A nanobody against a Streptomyces lydicus glyoxalase

The surface this nanobody covers on the glyoxalase from Streptomyces lydicus centres on two strands and the turn between them, with a loop and part of a helix nearby. It offers exposed backbone, small nonpolar patches and several charged side chains. All structures and binding effects here are computed rather than measured, and they may be mistaken.

Target sequence: MTVLKTYARLWTEDLDRALPLLQQLTGAQLDLRLAFQDVELAALGNFLVIAGPAEERAKYAHASATVVVEDLDDLQTTLKAADATVTTPATAGPTGRFLYARHVDGAEIEYVEWAPELRRRLLGR

Starting nanobody: QVQLVESGGALVQPGGSLRLSCAASGFPVSEATVRWYRQAPGKEREWVAGMSYVGGYKSYEDSVKGRFTISRDDARNTVYLQMNSLKPEDTAVYYCNVVTEGRYWGQGTQVTVSS

Computed backbone of the complex, before any changes:
Amino acid sequence: MTVLKTYARLWTEDLDRALPLLQQLTGAQLDLRLAFQDVELAALGNFLVIAGPAEERAKYAHASATVVVEDLDDLQTTLKAADATVTTPATAGPTGRFLYARHVDGAEIEYVEWAPELRRRLLGR
Amino acid sequence: QVQLVESGGALVQPGGSLRLSCAASGFPVSEATVRWYRQAPGKEREWVAGMSYVGGYKSYEDSVKGRFTISRDDARNTVYLQMNSLKPEDTAVYYCNVVTEGRYWGQGTQVTVSS
């Protein structure tokens, strides 16, 4: 099991208002910009910015981070051995497969396995 | 310059079918998230369907699942919404939306489902 990338989640009404400061602070290029249902998502540096109407983005507020892993099944095995609870089972999403888990300390994290082509494009491997 | 032009809206009877088109220019649709929204009179615009450029992942609002299908034709640079089993509550102006480096909207096409 290998963590490939970690994103801190941020929530905003409008991506275009939020991104300039983050670009300045990180010096990074945008990894991804896409939409899912009624929200927009942008991954930049180690931030995942979730934008949209308040009720829509609130659906994502329960998790503090998005963590990209090499193998979601291996990750789930490790989480269960550490007594974490899978709160959303592994399912298909816009960038690959994802699940949500709550760790024993109460932290809730989205874990993502990127589709292979996306992983290669963003990480070169 | 990004432009989106919807077409295909019409008056149809309940149970009927329509296919909406969204002709895009200024960017390839294969590199954008594409979405359909609709707005009924007196209501807020609501998300209906979306298609990711990564893996072609499709998603739908619950009330249209099984009846509506989003698709795209990369050669024609056009996005479609196939609407089957239409109901009066599907009456709305339908808008094409894309997210690339920015967010862009079409001008809308009217769908009316009525006897």
């Amino acid at each position: 099991m290998t963590v490939l990338k970690t994103y801190a989640r941020l929530w905003t009404e409008d991506l275009d208002r939020a991104l300039p400061l983050l670009q300045q602070l990180t010096g990074a290029q945008l990894d991804l910009r896409l939409a899912f249902q009624d929200v927009e998502l942008a991954a930049l540096g180690n931030f995942l910015v979730i934008a949209g109407p308040a009720e829509e983005r609130a659906k994502y507020a329960h998790a503090s981070a998005t963590v990209v892993v090499e193998d979601l099944d291996d990750l789930q095995t490790t989480l269960k051995a550490a007594d974490a609870t899978v709160t959303t089972p592994a399912t298909a999403g816009p960038t690959g497969r994802f699940l949500y888990a709550r760790h024993v300390d109460g932290a809730e994290i989205e874990y993502v396995e990127w589709a292979p082509e996306l992983r290669r494009r963003l990480l070169g491997r | 310059q990004v432009q989106l032009v919807e077409s295909g809206g019409a008056l149809v009877q309940p149970g009927g079918s329509l296919r909406l088109s969204c002709a895009a220019s200024g960017f390839p649709v294969s590199e954008a998230t594409v979405r359909w929204y609709r707005q009924a009179p007196g209501k807020e615009r609501e998300w209906v369907a979306g298609m990711s450029y990564v893996g072609g992942y499709k998603s739908y609002e619950d009330s249209v699942k099984g009846r509506f299908t989003i698709s795209r034709d990369d050669a024609r640079n056009t996005v479609y919404l196939q609407m089957n089993s239409l109901k009066p509550e599907d009456t709305a102006v339908y808008y094409c939306n894309v997210v690339t480096e920015g967010r862009y909207w079409g001008q809308g096409t009217q769908v009316t489902v009525s006897s």

Numbering runs sequentially along each chain, not by an antibody scheme. Each design makes one or more replacements in the incumbent, the best binder so far.

Would G55L strengthen the binder's predicted grip on the target?

Result: No, predicted binding stays roughly where it was, and G55 remains. This CDR2 glycine has no lasting contact, while leucine reaches target T95 and A115. The extra packing brings no evident benefit.

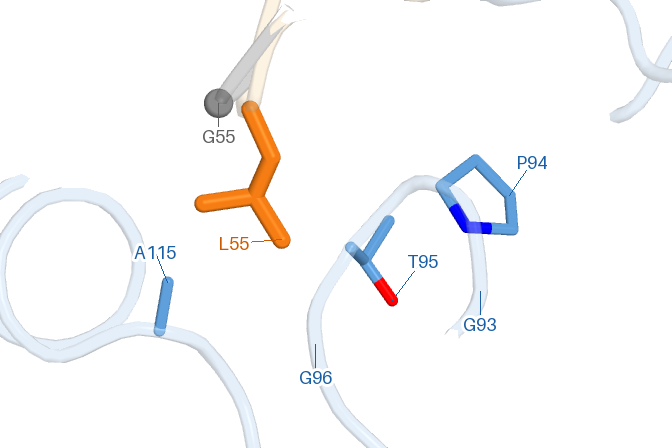
G55L near target T95 and A115, with the old side chain gray, the new one orange and target residues blue. In every panel, a dashed line is a polar contact in that particular model; the description keeps to bonds found in a majority of the models.

Assume R35H is introduced. Is binding predicted to drop?

Result: Yes, it is predicted to drop sharply, so R35 stays. In CDR1, this arginine lies against target A35 and hydrogen bonds to the backbone of target Q37. The variant cannot be placed reliably, perhaps because histidine is too short to supply that bond.

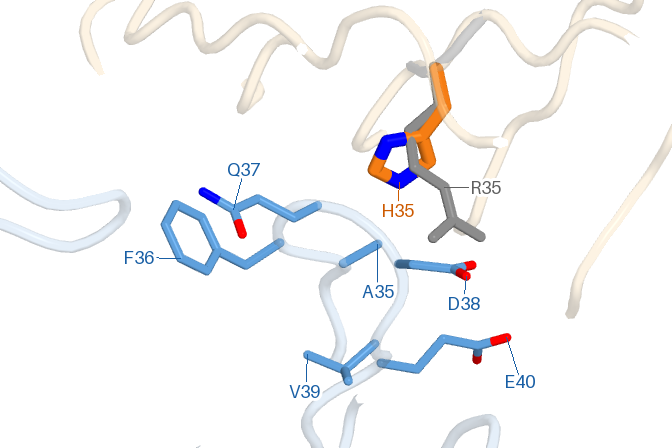
R35H laid onto the incumbent's pose, beside target A35 through E40.

Relative to the incumbent, is R35E+S52G modelled as a tighter or a looser binder?

Result: Far looser in the model, and neither replacement is kept. The design reverses the charge at binder position 35 and removes the CDR2 hydroxyl that bonds to the backbone of target P94. No dependable complex emerges, and the two effects cannot be separated.

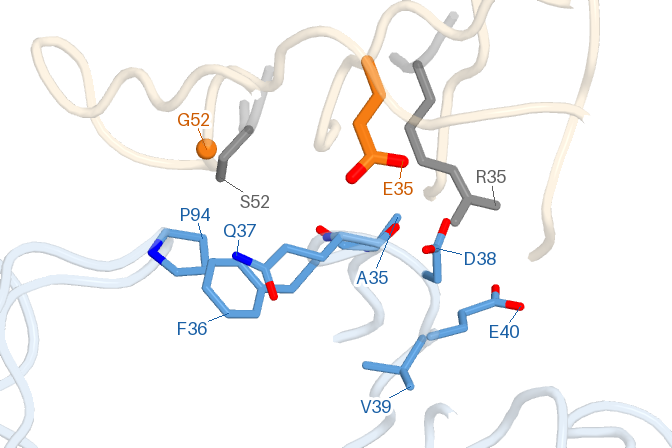
R35E+S52G with target A35, Q37, D38, E40 and P94.

Would Y53R give the binder a stronger computed hold?

Result: No, the computed hold is much weaker, and Y53 stays. This CDR2 tyrosine only brushes target L32, R33, L34 and R121, so its contacts hardly explain why the variant finds no clear docking position. Repulsion from the two target arginines is one possibility.

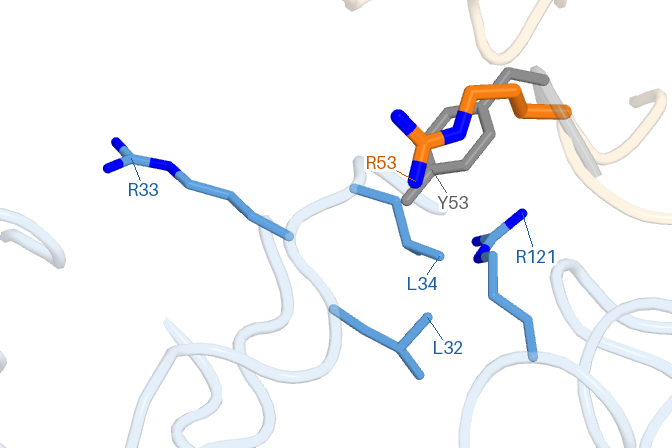
Y53R beside target L32, R33, L34 and R121.

Suppose R35L+Y53R is introduced. Is binding expected to fall?

Result: Yes, it is expected to fall steeply, and the incumbent stands. Leucine cannot make binder R35's side-chain hydrogen bond to target Q37. The complex is uncertain, though, and Y53R is damaging by itself, so this says little about leucine.

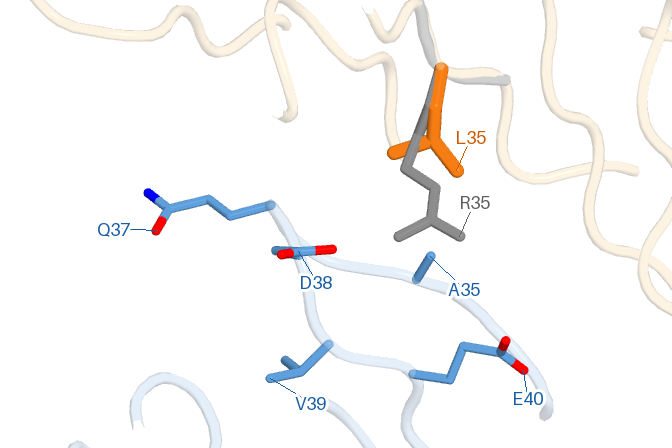
R35L laid onto the incumbent's pose, near target A35, Q37 and E40.

Compared with the incumbent, is the E101Y variant predicted to bind more tightly or more loosely?

Result: Neither; predicted affinity is about level, and E101 stays. This CDR3 residue hydrogen bonds to target R33 through its own backbone, whereas tyrosine only grazes target L30 and R33. That bond appears dispensable.

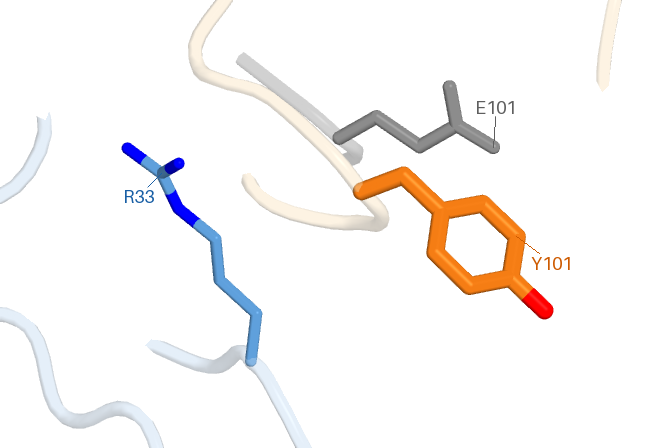
E101Y next to target R33.

Would T33S strengthen the modelled grip on the target?

Result: Yes, it strengthens modelled binding, and this design becomes the incumbent. In CDR1, serine keeps threonine's packing against target A35 and its hydrogen bond to that residue's backbone, and it also meets target L34. Shedding a methyl group while keeping the hydroxyl may let the loop settle closer to the strand.

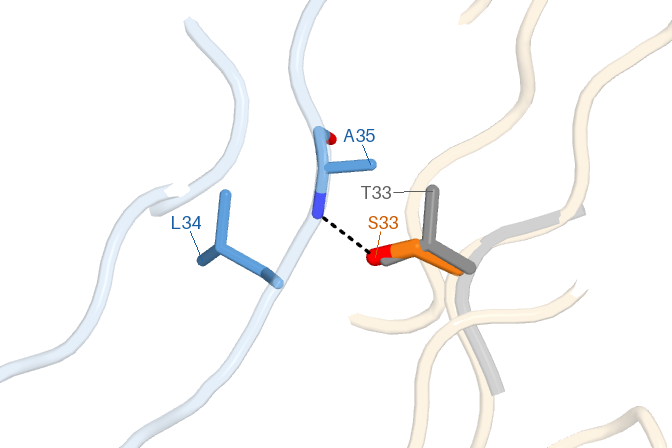
T33S against target L34 and A35.

Assume S52P+R103K is added to this new incumbent. Is binding predicted to drop?

Result: Yes, it is predicted to drop, and both replacements are discarded. Proline still rests on target P94 but lacks serine's hydrogen bond. In CDR3, R103 forms salt bridges with target D14, D16 and E40, while lysine keeps only the last. Binder V54 also loses target T95, and binder Y57 loses target P94. Either replacement could be responsible.

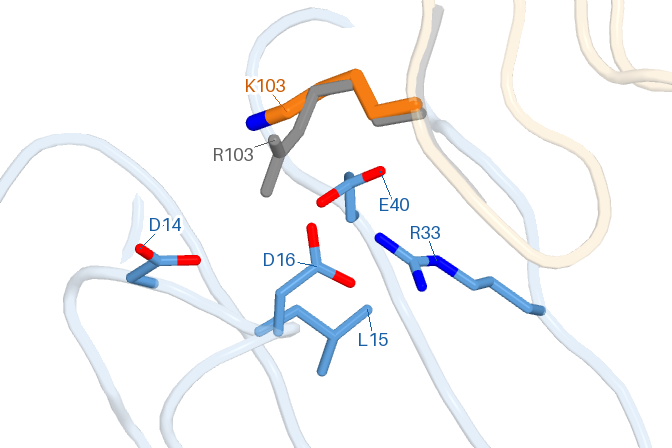
R103K among target D14, D16, R33 and E40.

With S33 in place, is the G55L variant a tighter or a looser binder in the prediction?

Result: Neither; predicted affinity roughly matches the incumbent, which is retained. Glycine only skims target E117, and leucine again lies against target T95 and A115. Binder V54 loses its own contact with T95, so the neighbours may simply be trading packing.

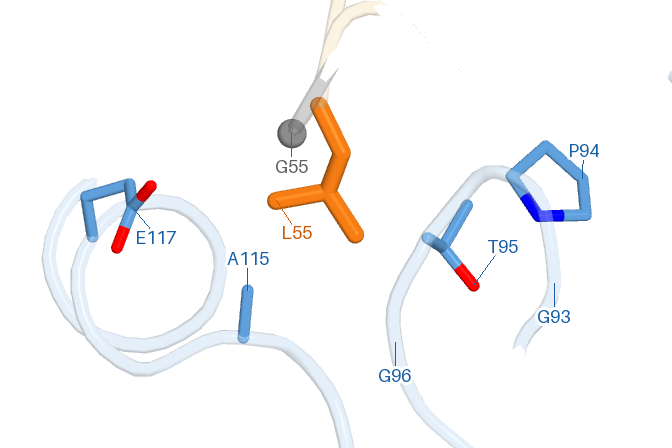
G55L near target T95, A115 and E117.

Would R35A improve the predicted hold on the target?

Result: No, it greatly weakens the predicted hold, so R35 stays. Alanine keeps neither the contact with target A35 nor the bond to target Q37. Binder Y37 also stops packing against target D38, and binder R103 loses its bridge to target D16. The long arginine seems to brace the surrounding interface.

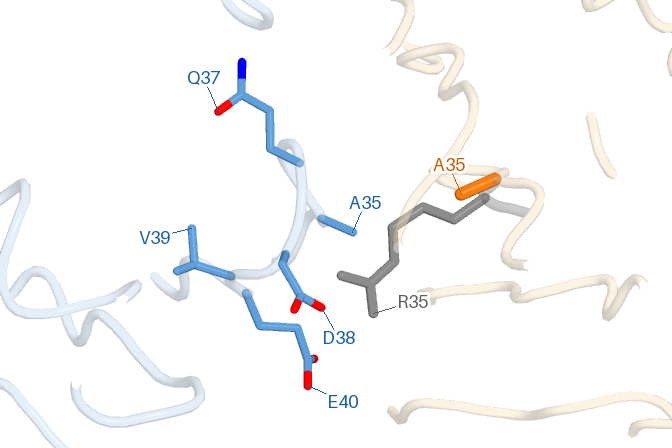
R35A facing target A35, Q37, D38 and E40.

Suppose S33D+G102R is introduced. Does computed binding fall?

Result: Yes, computed binding falls a long way, and the pair is dropped. With no trustworthy structure, the cause is open. Aspartate would put a charge where serine bonds to the backbone of target A35, while arginine would add a like charge where glycine lightly touches target R33.

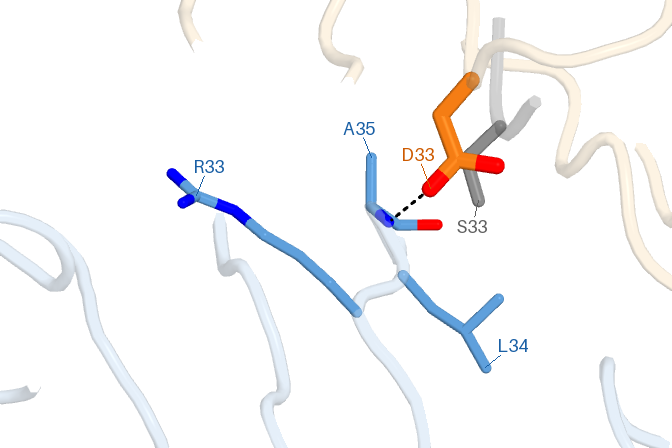
S33D beside target R33, L34 and A35.

Relative to the incumbent, is V99H expected to bind more tightly or more loosely?

Result: It is expected to bind far more loosely, and V99 stays. This CDR3 valine nestles among target R33, L34, A35 and E40. The variant has no convincing placement, suggesting that a rigid, polar ring suits this niche poorly.

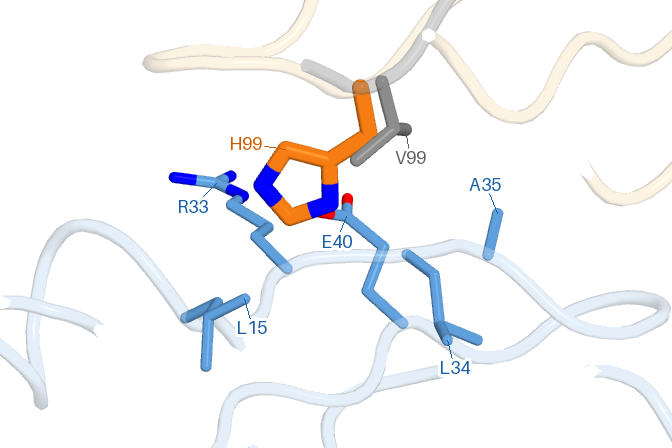
V99H laid onto the incumbent's pose, among target R33, L34, A35 and E40.

Would S33L strengthen the computed grip?

Result: No, the computed grip weakens severely, and S33 stays. Leucine has no hydroxyl for the backbone of target A35 and probably crowds the strand at L34 and A35, although the variant's position is too uncertain to show this.

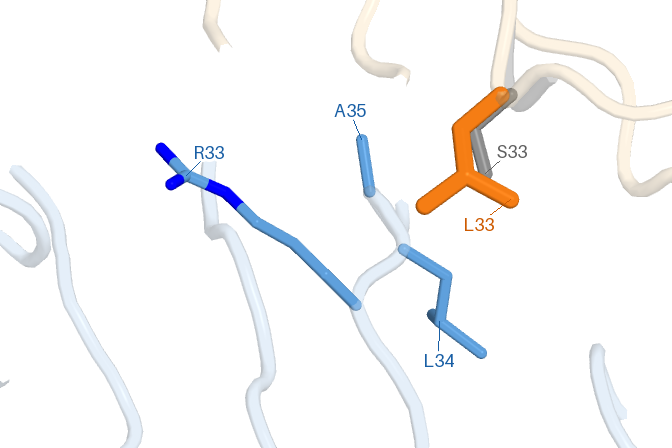
S33L laid onto the incumbent's pose, along target R33, L34 and A35.

Assume V54R+G102D is introduced. Is binding predicted to decline?

Result: Yes, it is predicted to decline heavily, and neither replacement is carried forward. In CDR2, V54 sits against target T95 and L118, where a long, charged side chain may fit badly. Aspartate could also restrict CDR3 where glycine allows flexibility. No reliable complex is available to tell these apart.

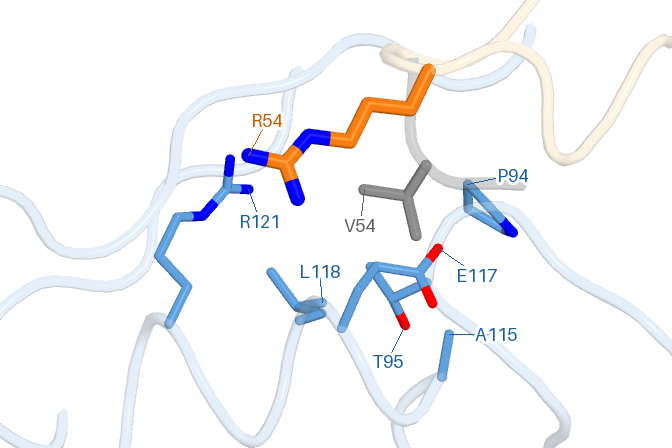
V54R laid onto the incumbent's pose, near target T95, L118 and R121.

Against the incumbent, is V54P+G55L modelled as a tighter or a looser binder?

Result: Far tighter in the model, and it becomes the incumbent. Proline keeps valine's contact with target L118, while leucine covers target P94, T95 and A115. Binder S52 moves its hydrogen bond from the backbone of target P94 to that of target A35, and binder Y53 now leans on target L32. Since G55L alone changes little, the gain appears to need proline, which may shape CDR2 to fit. Whether proline would suffice alone is untested.

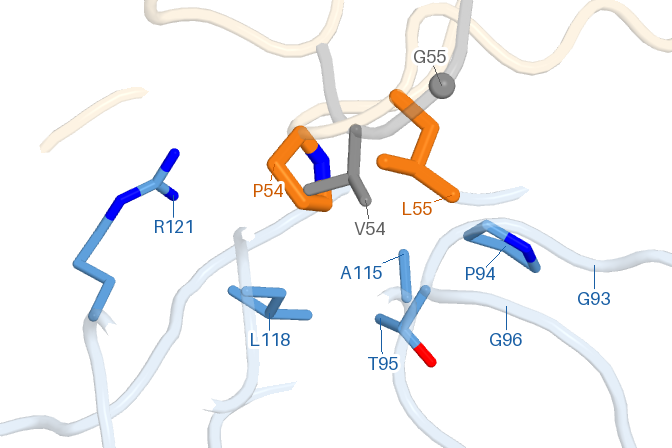
V54P+G55L with target P94, T95, A115 and L118.

Would V99L tighten this new incumbent's predicted grip?

Result: No, predicted binding stays about the same, and V99 is kept. Leucine touches the same target residues, R33, L34, A35 and E40, so either aliphatic side chain seems to fit. Binder R35 gains a salt bridge to target E40, perhaps offsetting the contacts that binder Y53, E101 and R103 lose with target L32, R33 and D14, respectively.

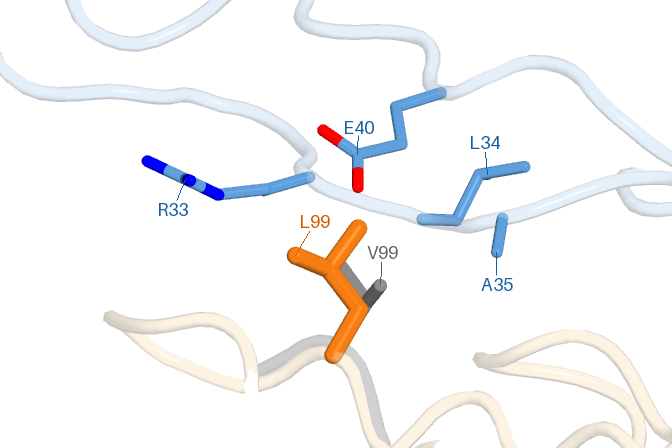
V99L among target R33, L34, A35 and E40.

Suppose T100I+R103L is introduced. Is binding expected to drop?

Result: Yes, it is expected to drop, and the incumbent stands. Binder position 100 scarcely reaches target R33 with either side chain, whereas leucine at 103 gives up the salt bridges to target D14, D16 and E40. The lost charge is the likelier cause, though it is not isolated.

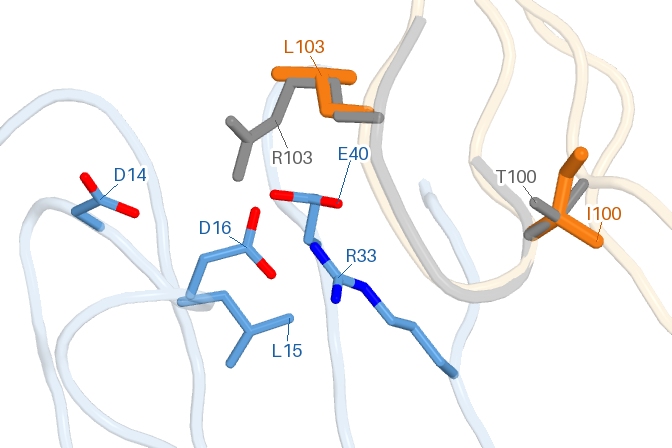
T100I+R103L near target D14, D16, R33 and E40.

Relative to the incumbent, is R103K alone predicted to be tighter or looser?

Result: Neither; predicted affinity is about equal, and R103 stays. Lysine keeps the salt bridge to target E40 and loses those to D14 and D16, but it also avoids arginine's close approach to the positive target R33. This hints that S52P drove the loss in S52P+R103K, although the incumbent has since changed.

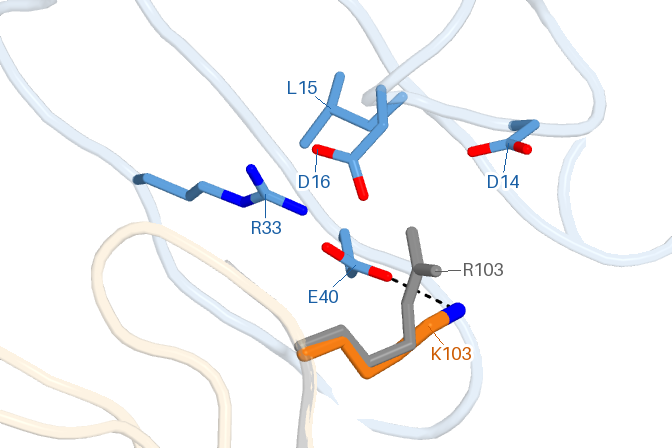
R103K beside target D14, D16, R33 and E40.

The best design overall carries T33S+V54P+G55L and is predicted to bind far better than the starting nanobody, with a confidently modelled interface.

Final nanobody: QVQLVESGGALVQPGGSLRLSCAASGFPVSEASVRWYRQAPGKEREWVAGMSYPLGYKSYEDSVKGRFTISRDDARNTVYLQMNSLKPEDTAVYYCNVVTEGRYWGQGTQVTVSS

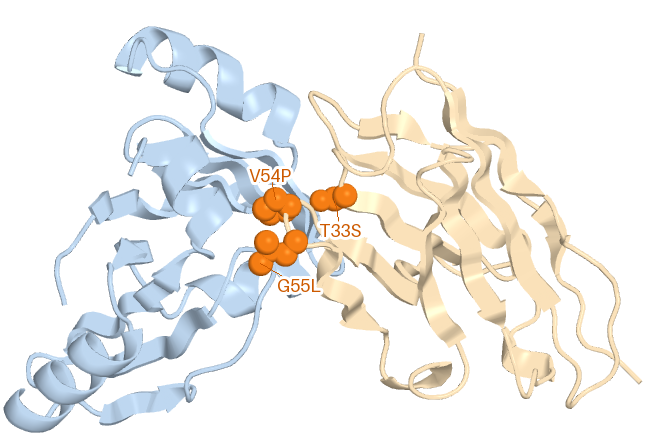
The whole final complex, with the target pale blue, the binder pale orange and the T33S+V54P+G55L side chains as orange spheres.

The predictions favor a binder that hydrogen bonds to the target's exposed backbone, with small serines at 33 and 52 meeting target A35 and a long arginine at 35 reaching target Q37. Framework Y37 and W47, never varied, cover the turn at target Q37 and D38. In CDR2, the favored arrangement is tyrosine at 53 against target L32 and R121, then proline and leucine over target L118, P94, T95 and A115, with the untested Y57 along target A92 to P94. CDR3 does best with valine or leucine at 99 and, apparently, a positive side chain at 103 facing target E40.

The predictions argue against shortening binder R35, adding bulk at 33, or placing arginine at 53 or histidine at 99. Charge at 33 or 54, replacing G102 and removing the hydroxyl at 52 also look risky, though that evidence comes only from paired replacements.